Biochemist: The target is a PEP-CTERM protein-sorting domain-containing protein from the Telluria group.

Target sequence: MLLAFGALATGSAAAAPSFQVNPTGLAPAGNIFTADALNGVSSARVAYTGVGNNYVSNGYIVFSGFSLNSNNVSTADTRVNFDYGLYATFHQDFTCSGILGPGVSCTPTALSLQLWADVGNDNTYNQAVVGTDPSVNFAGAQTQLAWSDFAYNGVGGIDNLGGVFQNVTMSWFLTAEGKDYFFDPDPFYSASFAAFNNTTQGVDCDTVDCTNALDIAITQEGGILDFVAPVPEPGVLGLLGIGLLGMAGVYRRKQR

Starting binder: SRIYKVESRDGDIYIFDYDEGILNGMNYFDEEPSKDDDGDDVEEFIFFDSKTGKFHYFKVLREL

Here is the predicted structure of the unmutated complex.
């Protein structure tokens, strides 16, 4: 079985912005590095609430490290999974187009996510099974770096071939420790995008072929987490100029 | 076809067959060789152990 990074290609999105990380507060042997994404594997259990078409999800993401332009950043620099582990825990509420099954899609209605450093890299992880949420076997100190409390938009579901997909654009807030880690830009990006999917195996349902599923164990999905560049705002003079010239106005994306 | 001599964190040497995609019962995490910003070959291969949820890294010593 191969775990593949199965990015959900969004053909209209601009490339995710780069950022700099200083790992030395967690790992003195590390170096400042540039990245544009975090890569990882997630596990989640999705359960029907008993009301309408509403489901909840609890899960984790374990990160393998960072990438820049689709190339892994050296672990000699990042120290991820050498001196510290990097993982997230999350809860989501969803409203779906029906009871989950192939061809059913869902929209997040609530989200809570926390990003953690596992100091010493000594946690282990239990994947979801039907009826049982995935869990973290905590060991040693856990340092919170970031959190999210709101989904701006997203989509998830089960495709017509039985694969599970989810992506979300969410709020992003750094802790004090997180500001030392994700140190540039300052202020850091205030929104994050995560995309995870499973196109072959790693999905178990309480029903045959996940038809009318009420309990779905997603044992693993591959994916990425990156950030959303701010949309440039027109300057006051630019806005006035557009208005005076009779608005075929051009929205301009500001480059850093 | 692609065969690599690789080294574990503990210094043990292994032979990895990229087309098989498995080493020590663990699955290769990245299906394509990655490169740094300059396009150089990746210096490490990443494997995922589903039993513990942990990633393992093997330094690429050379292609055979």
């Amino acid at each position: 079985m191969l775990l593949a990074f199965g990015a959900l290609a969004t053909g209209s999105a601009a490339a995710a912005p780069s950022f700099q990380v200083n790992p030395t507060g967690l790992a003195p042997a590390g170096n400042i590095f540039t990245a544009d994404a975090l890569n990882g594997v997630s596990s989640a259990r999705v359960a029907y609430t008993g009301v309408g078409n509403n489901y909840v999800s609890n899960g984790y993401i374990v990160f393998s490290g960072f990438s820049l332009n689709s190339n892994n950043v050296s672990t000699a620099d990042t120290r991820v999974n050498f001196d510290y582990g990097l993982y997230a825990t999350f809860h989501q509420d969803f409203t779906c187009s029906g009871i989950l099954g192939p061809g059913v899609s869902c929209t997040p209605t609530a989200l809570s996510l926390q990003l953690w450093a596992d100091v010493g890299n000594d946690n282990t992880y239990n994947q979801a099974v039907v009826g049982t949420d995935p869990s973290v076997n905590f060991a040693g100190a856990q340092t919170q770096l970031a959190w999210s409390d709101f989904a701006y938009n997203g989509v998830g579901g089960i495709d017509n071939l039985g694969g599970v997909f989810q992506n979300v654009t969410m709020s992003w807030f750094l802790t004090a420790e997180g500001k030392d880690y994700f140190f540039d830009p300052d202020p850091f990006y205030s929104a994050s995008f995560a995309a995870f999917n499973n196109t072959t195996q790693g999905v178990d349902c309480d029903t045959v072929d996940c038809t009318n599923a009420l309990d779905i164990a997603i044992t693993q999905e591959g994916g990425i987490l990156d950030f959303v560049a701010p949309v440039p705002e027109p300057g006051v003079l630019g806005l006035l100029g557009i208005g005076l010239l009779g608005m075929a106005g051009v929205y301009r994306r500001k480059q850093r | 076809s692609r065969i690599y001599k690789v080294e574990s964190r503990d210094g043990d040497i292994y032979i990895f067959d990229y087309d098989e995609g498995i080493l020590n019962g663990m699955n290769y995490f990245d299906e394509e060789p990655s490169k740094d910003d300059d396009g150089d070959d990746v210096e490490e291969f990443i494997f995922f152990d589903s039993k513990t949820g942990k990633f393992h890294y093997f330094k690429v010593l050379r292609e055979l």

Structural biologist: The structures and binding effects we discuss are plausible, but they are computed rather than measured.

Biochemist: What happens on changing the binder's lysine 54 to leucine?

Structural biologist: Lys54 hydrogen-bonds to the target's Asn121 and Asn123 and rests against Tyr125. The mutation is predicted to impair binding severely, and no reliable pose emerges. Leucine probably fails because it cannot donate those bonds.

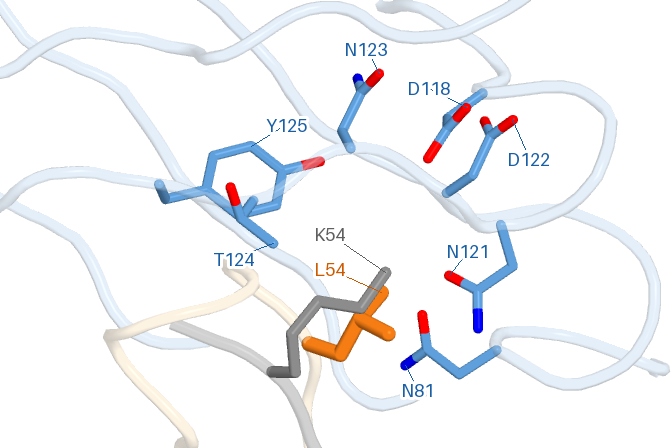
Lysine 54 to leucine near Asn121, Asn123 and Tyr125, with the old side chain gray, the new one orange and target residues blue. Dashes in these pictures mark polar contacts in a single prediction; some don't hold up in repeat predictions, and the text doesn't count them.

Biochemist: And tyrosine 57 to phenylalanine?

Structural biologist: Tyr57 lies against the target's Thr75, Asn81 and Phe82, hydrogen-bonding to Asn81 and the Ser64 backbone. Predicted binding is far weaker, with no trustworthy pose. This parent may depend on the hydroxyl's bonds.

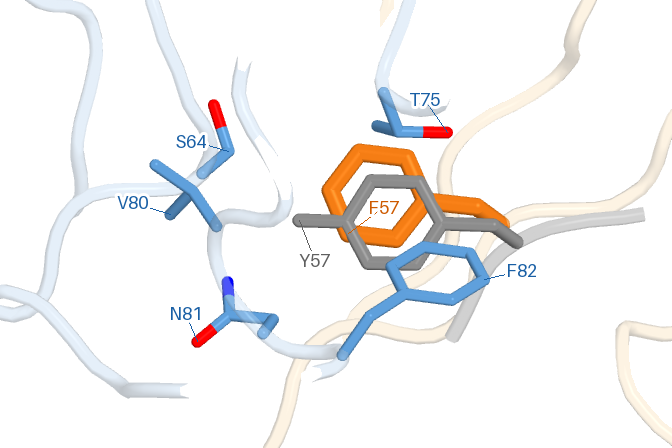
Tyrosine 57 to phenylalanine, with the target's Ser64, Thr75, Asn81 and Phe82.

Biochemist: What about glutamate 32 to methionine?

Structural biologist: Glu32 has no stable target contact. The change is expected to help, and this mutant becomes the parent. Met32 settles against the target's Asn72 and Thr75, and the pose shifts: binder residues 31 and 33 engage Asn72 and Ser74, while contacts with Gly40 and the Asn81 backbone lapse. A flexible, uncharged side chain may seat this strand better.

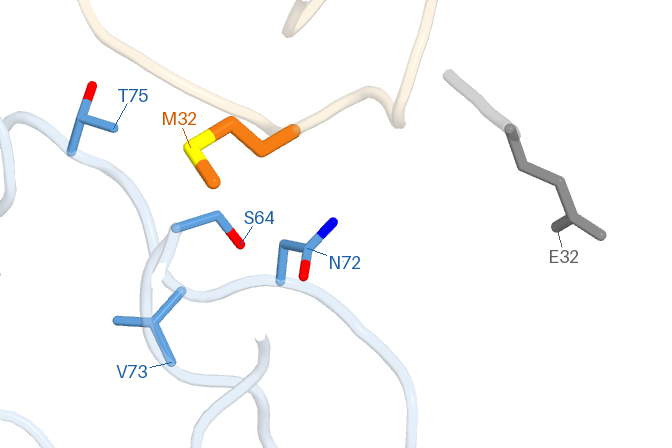
Glutamate 32 to methionine, with the target's Asn72 and Thr75.

Biochemist: Next door, proline 33 to isoleucine?

Structural biologist: Pro33 contacts the target's Asn72 and Ser74, with a backbone hydrogen bond to the latter. The mutant is expected to be a stronger binder and takes over as parent. Ile33 only grazes Ser74, but the binder's Met32 now packs there and Ser34 hydrogen-bonds to it. Removing proline may free the strand to position its neighbors.

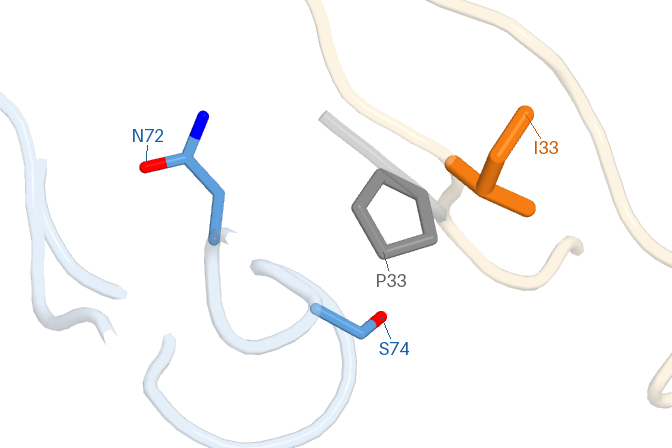
Proline 33 to isoleucine, with the target's Asn72 and Ser74.

Biochemist: How does glycine 53 to lysine fare?

Structural biologist: Gly53 just brushes the target's Val62 and Tyr125. The mutation is expected to hurt badly, and the complex has no dependable pose. Space may be tight, or the backbone may need glycine's flexibility.

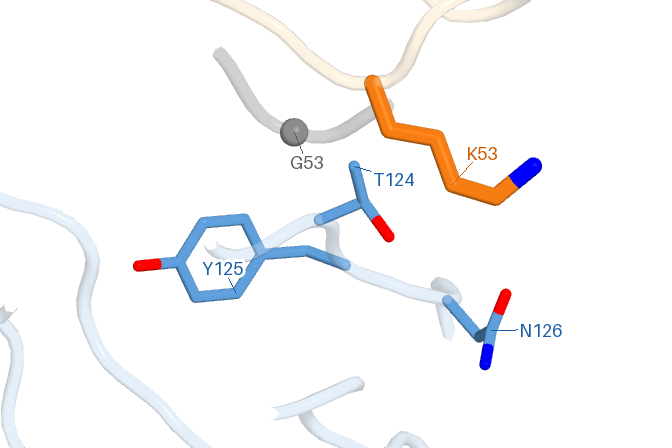
Glycine 53 to lysine, with the target's Thr124, Tyr125 and Asn126.

Biochemist: And serine 50 to glutamine?

Structural biologist: Ser50, in a loop, scarcely reaches the target's Gln127 and Gln220. Predicted binding is about the same, so the parent stays. Gln50 contacts both and hydrogen-bonds to Gln220, perhaps only replacing bonds to water.

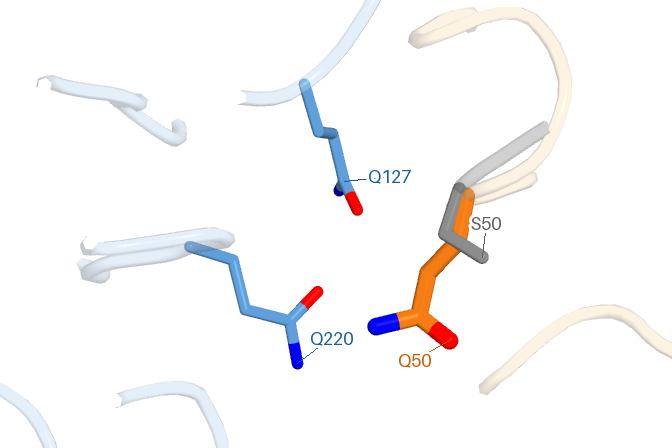
Serine 50 to glutamine, with the target's Gln127 and Gln220.

Biochemist: What does glutamate 63 to arginine do?

Structural biologist: Glu63 makes no lasting target contact. Reversing its charge is expected to make little difference, and we keep glutamate. Arginine finds no steady partner either, which likely explains it.

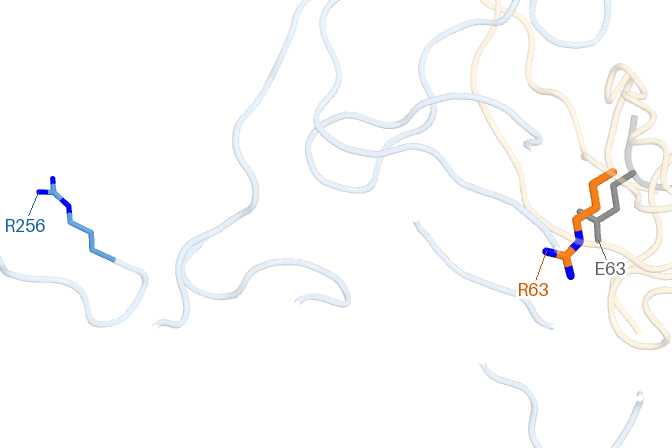
Glutamate 63 to arginine, with the target's Arg256.

Biochemist: Suppose we revert methionine 32 to glutamate?

Structural biologist: Met32 sits against the target's Asn72, Ser74 and Thr75. Reversion is predicted to impair binding. Glu32 hydrogen-bonds to Thr75 but leaves the other residues, and the binder's Ser34 loses its bond to Thr75. Despite new contacts with the target's C-terminal tail, methionine's broader packing seems worth more.

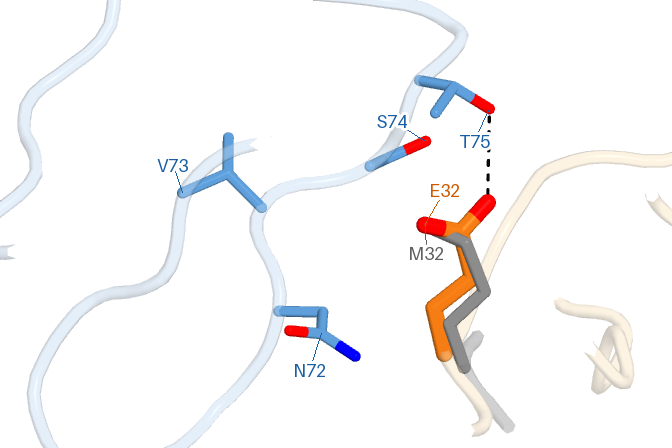
Methionine 32 to glutamate, with the target's Asn72, Ser74 and Thr75.

Biochemist: And tyrosine 57 to phenylalanine in this parent?

Structural biologist: Tyr57 still bonds to the target's Ser64 and Asn81 and packs with Thr75, Asn81 and Phe82. This time predicted binding is essentially unchanged, and tyrosine stays. Phe57 keeps the packing without the bonds, and other binder residues gain tail contacts. Perhaps the changes at 32 and 33 steady the interface enough to spare the hydroxyl.

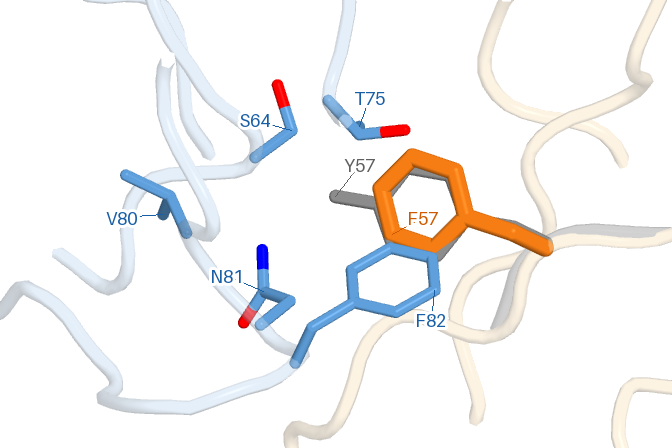
Tyrosine 57 to phenylalanine, with the target's Ser64, Thr75, Asn81 and Phe82.

Biochemist: What about phenylalanine 55 to glutamine?

Structural biologist: Phe55 covers the target's Gly40, Val41, Val62, Phe63 and Ser64. This mutant is expected to be a much weaker binder. Gln55 merely skims Thr75 and Phe82, the pose moves, and the binder's Phe29 leaves Val41. A polar amide apparently cannot replace the ring on this largely hydrophobic patch.

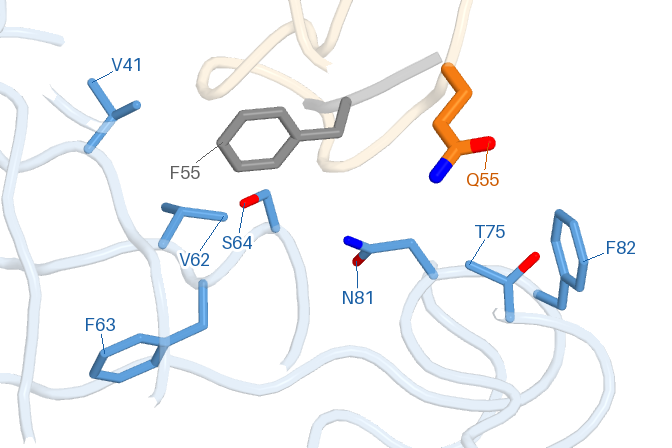
Phenylalanine 55 to glutamine, with the target's Val41, Val62, Thr75 and Phe82.

Biochemist: How about tyrosine 4 to phenylalanine?

Structural biologist: Tyr4 lightly touches the target's Arg256. Predicted binding holds level, so the parent stands. Phe4 leans on Arg256, and the binder's Tyr18 and Tyr28 gain tail contacts, but these seem to add little.

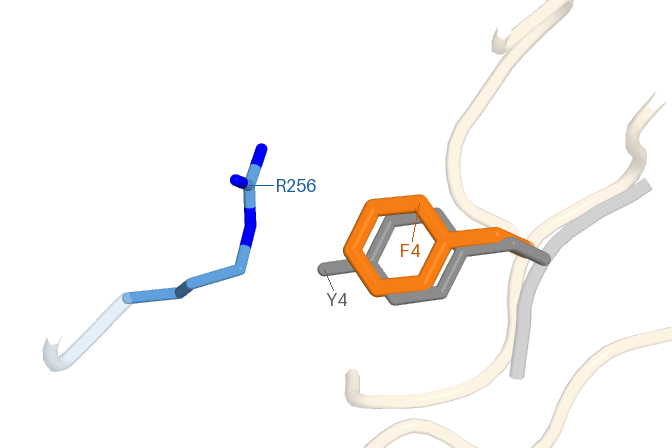
Tyrosine 4 to phenylalanine, with the target's Arg256.

Biochemist: And glycine 53 to aspartate?

Structural biologist: Gly53 has only glancing contact with the target's Val62 and Tyr125. Aspartate is expected to hurt. It hydrogen-bonds to the target's Tyr60 and Gln127 and presses on Tyr125, while the binder's Thr52 loses contact with Thr124. Since both charges fare worse, added bulk or lost flexibility is the likelier cause.

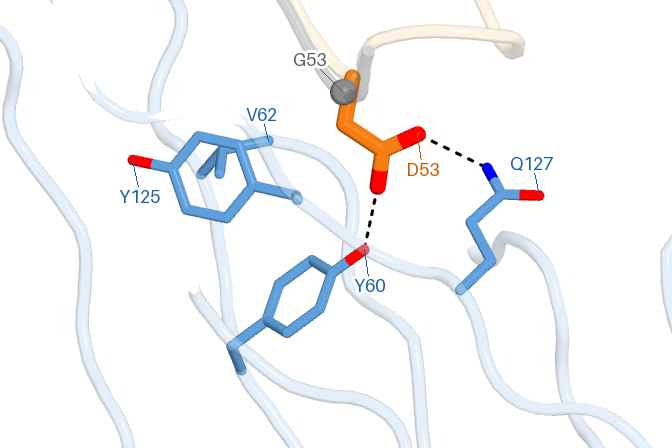
Glycine 53 to aspartate, with the target's Tyr60, Tyr125 and Gln127.

Biochemist: What comes of glutamate 44 to leucine?

Structural biologist: Glu44, initially hydrogen-bonded to the target's Thr75, hardly meets it in this parent. The mutation is predicted to improve binding, giving a new parent. Leu44 is just as marginal, so contacts don't explain the gain. Shedding a poorly paired charge, or favoring the strand, might contribute.

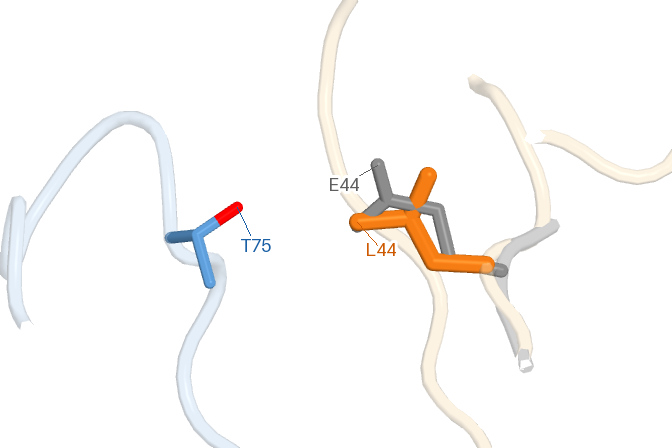
Glutamate 44 to leucine, with the target's Thr75.

Biochemist: And phenylalanine 48 to leucine?

Structural biologist: Phe48 rests on the target's Val41. No real change in binding is predicted, and the parent is retained. Leu48 keeps that contact, though the binder's Lys54 loses a bond to Asn121 and Phe55 leaves Gly40. Aromaticity seems optional here.

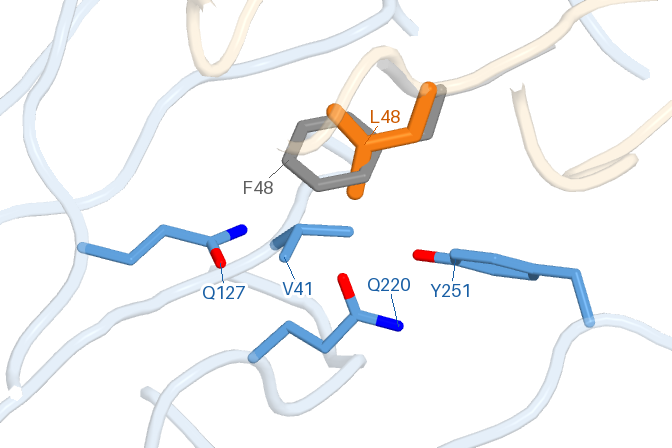
Phenylalanine 48 to leucine, with the target's Val41, Gln127 and Gln220.

Biochemist: What of tyrosine 28 to alanine?

Structural biologist: Tyr28 lies along the target's Arg253. The mutant is expected to bind about equally well and is not adopted. Alanine has no stable contact, suggesting that this tail interaction is dispensable.

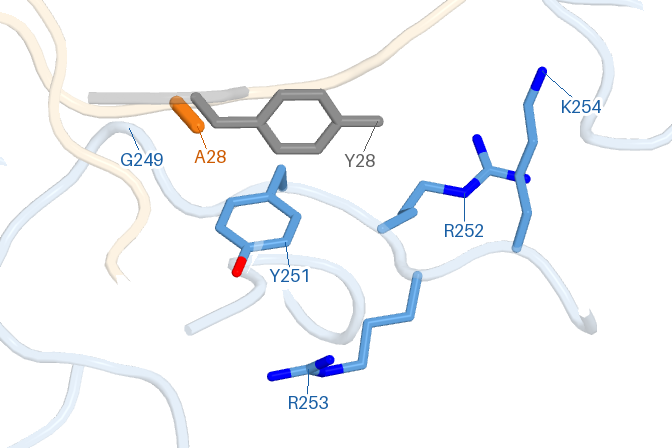
Tyrosine 28 to alanine, with the target's Arg252, Arg253 and Lys254.

Biochemist: How does phenylalanine 48 to glutamine compare?

Structural biologist: Again, Phe48's partner is the target's Val41. Predicted binding is much weaker. Gln48 still reaches Val41, but the binder's Arg9, Lys54 and Phe55 lose contacts with Asn81, Tyr125 and Gly40, respectively. With leucine tolerated, hydrophobicity is probably what this position needs.

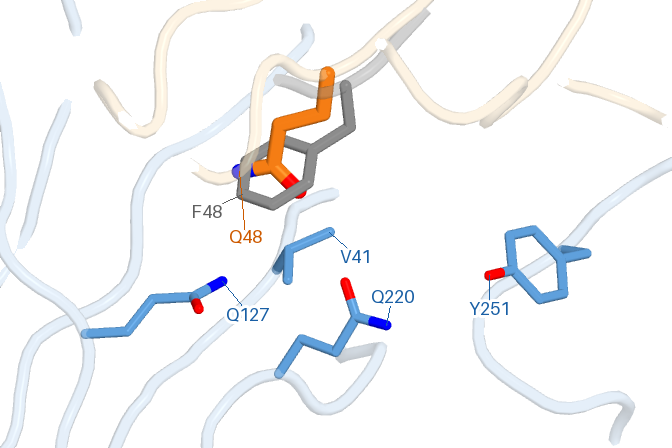
Phenylalanine 48 to glutamine, with the target's Val41, Gln127 and Gln220.

Biochemist: And phenylalanine 55 to tryptophan?

Structural biologist: Phe55 spans the target's Gly40, Val41 and residues 62 to 64. Tryptophan is predicted to impair binding. It keeps most of that packing, reaches Asn81 and hydrogen-bonds to the backbone at Val62 and Phe63. However, the binder's Phe29, Thr52 and Lys54 lose packing, so the larger ring may prop the surfaces apart.

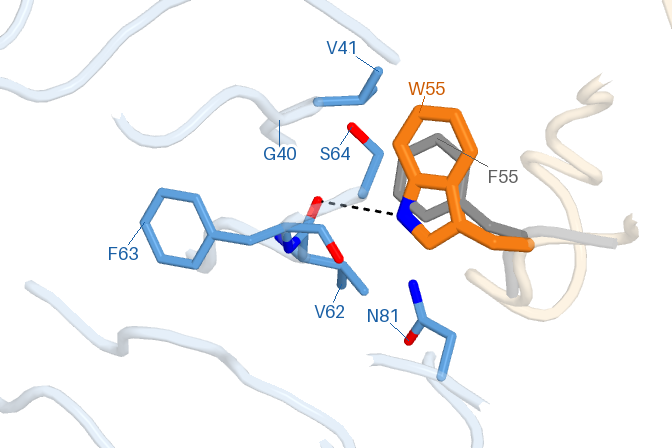
Phenylalanine 55 to tryptophan, with the target's Val41, Val62, Phe63 and Asn81.

Biochemist: What about lysine 54 to leucine in this parent?

Structural biologist: Lys54 still bonds to the target's Asn121 and Asn123 and lies against Tyr125. The mutant is expected to be a weaker binder, though the penalty is smaller than before. Leu54 packs against Thr124 and Tyr125, and the binder's Asp30 gains a salt bridge to Arg252. Neither appears to replace lysine's hydrogen bonds.

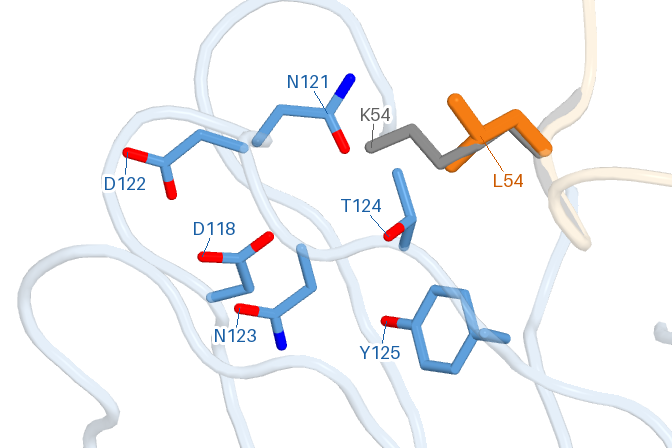
Lysine 54 to leucine, with the target's Asn121, Asn123, Thr124 and Tyr125.

Biochemist: Which design is best overall?

Structural biologist: The one combining glutamate 32 to methionine, proline 33 to isoleucine and glutamate 44 to leucine. Its predicted binding is far stronger than the starting binder's, with a confidently modelled interface.

Final binder: SRIYKVESRDGDIYIFDYDEGILNGMNYFDEMISKDDDGDDVELFIFFDSKTGKFHYFKVLREL

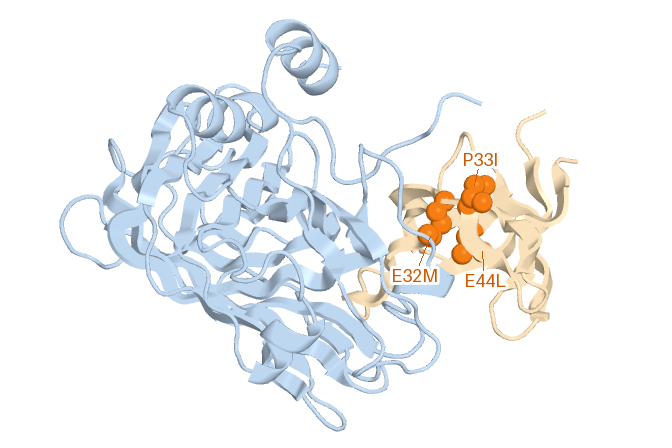
The final complex, with the target pale blue, the binder pale orange and the changed side chains as orange spheres.

Biochemist: So what does this target want from a binder?

Structural biologist: The predictions favor a hydrophobic center around the target's Val41: phenylalanine at binder position 55, and phenylalanine or leucine at 48. Beside it, they favor glycine at 53 and lysine at 54, donating hydrogen bonds to the target's Asn121 and Asn123. Tyrosine is the safer ring at 57, against the target's Thr75, Asn81 and Phe82, although its hydroxyl matters only in the starting binder.

Near the target's Asn72, Ser74 and Thr75, they favor methionine at binder position 32, isoleucine over proline at 33, and leucine over glutamate at 44. They argue against glutamine at 48 or 55, tryptophan at 55, leucine at 54 and charged side chains at 32 or 53. Extra contacts with the target's basic tail bring little predicted benefit, and new hydrogen bonds do not appear to repay disturbed packing.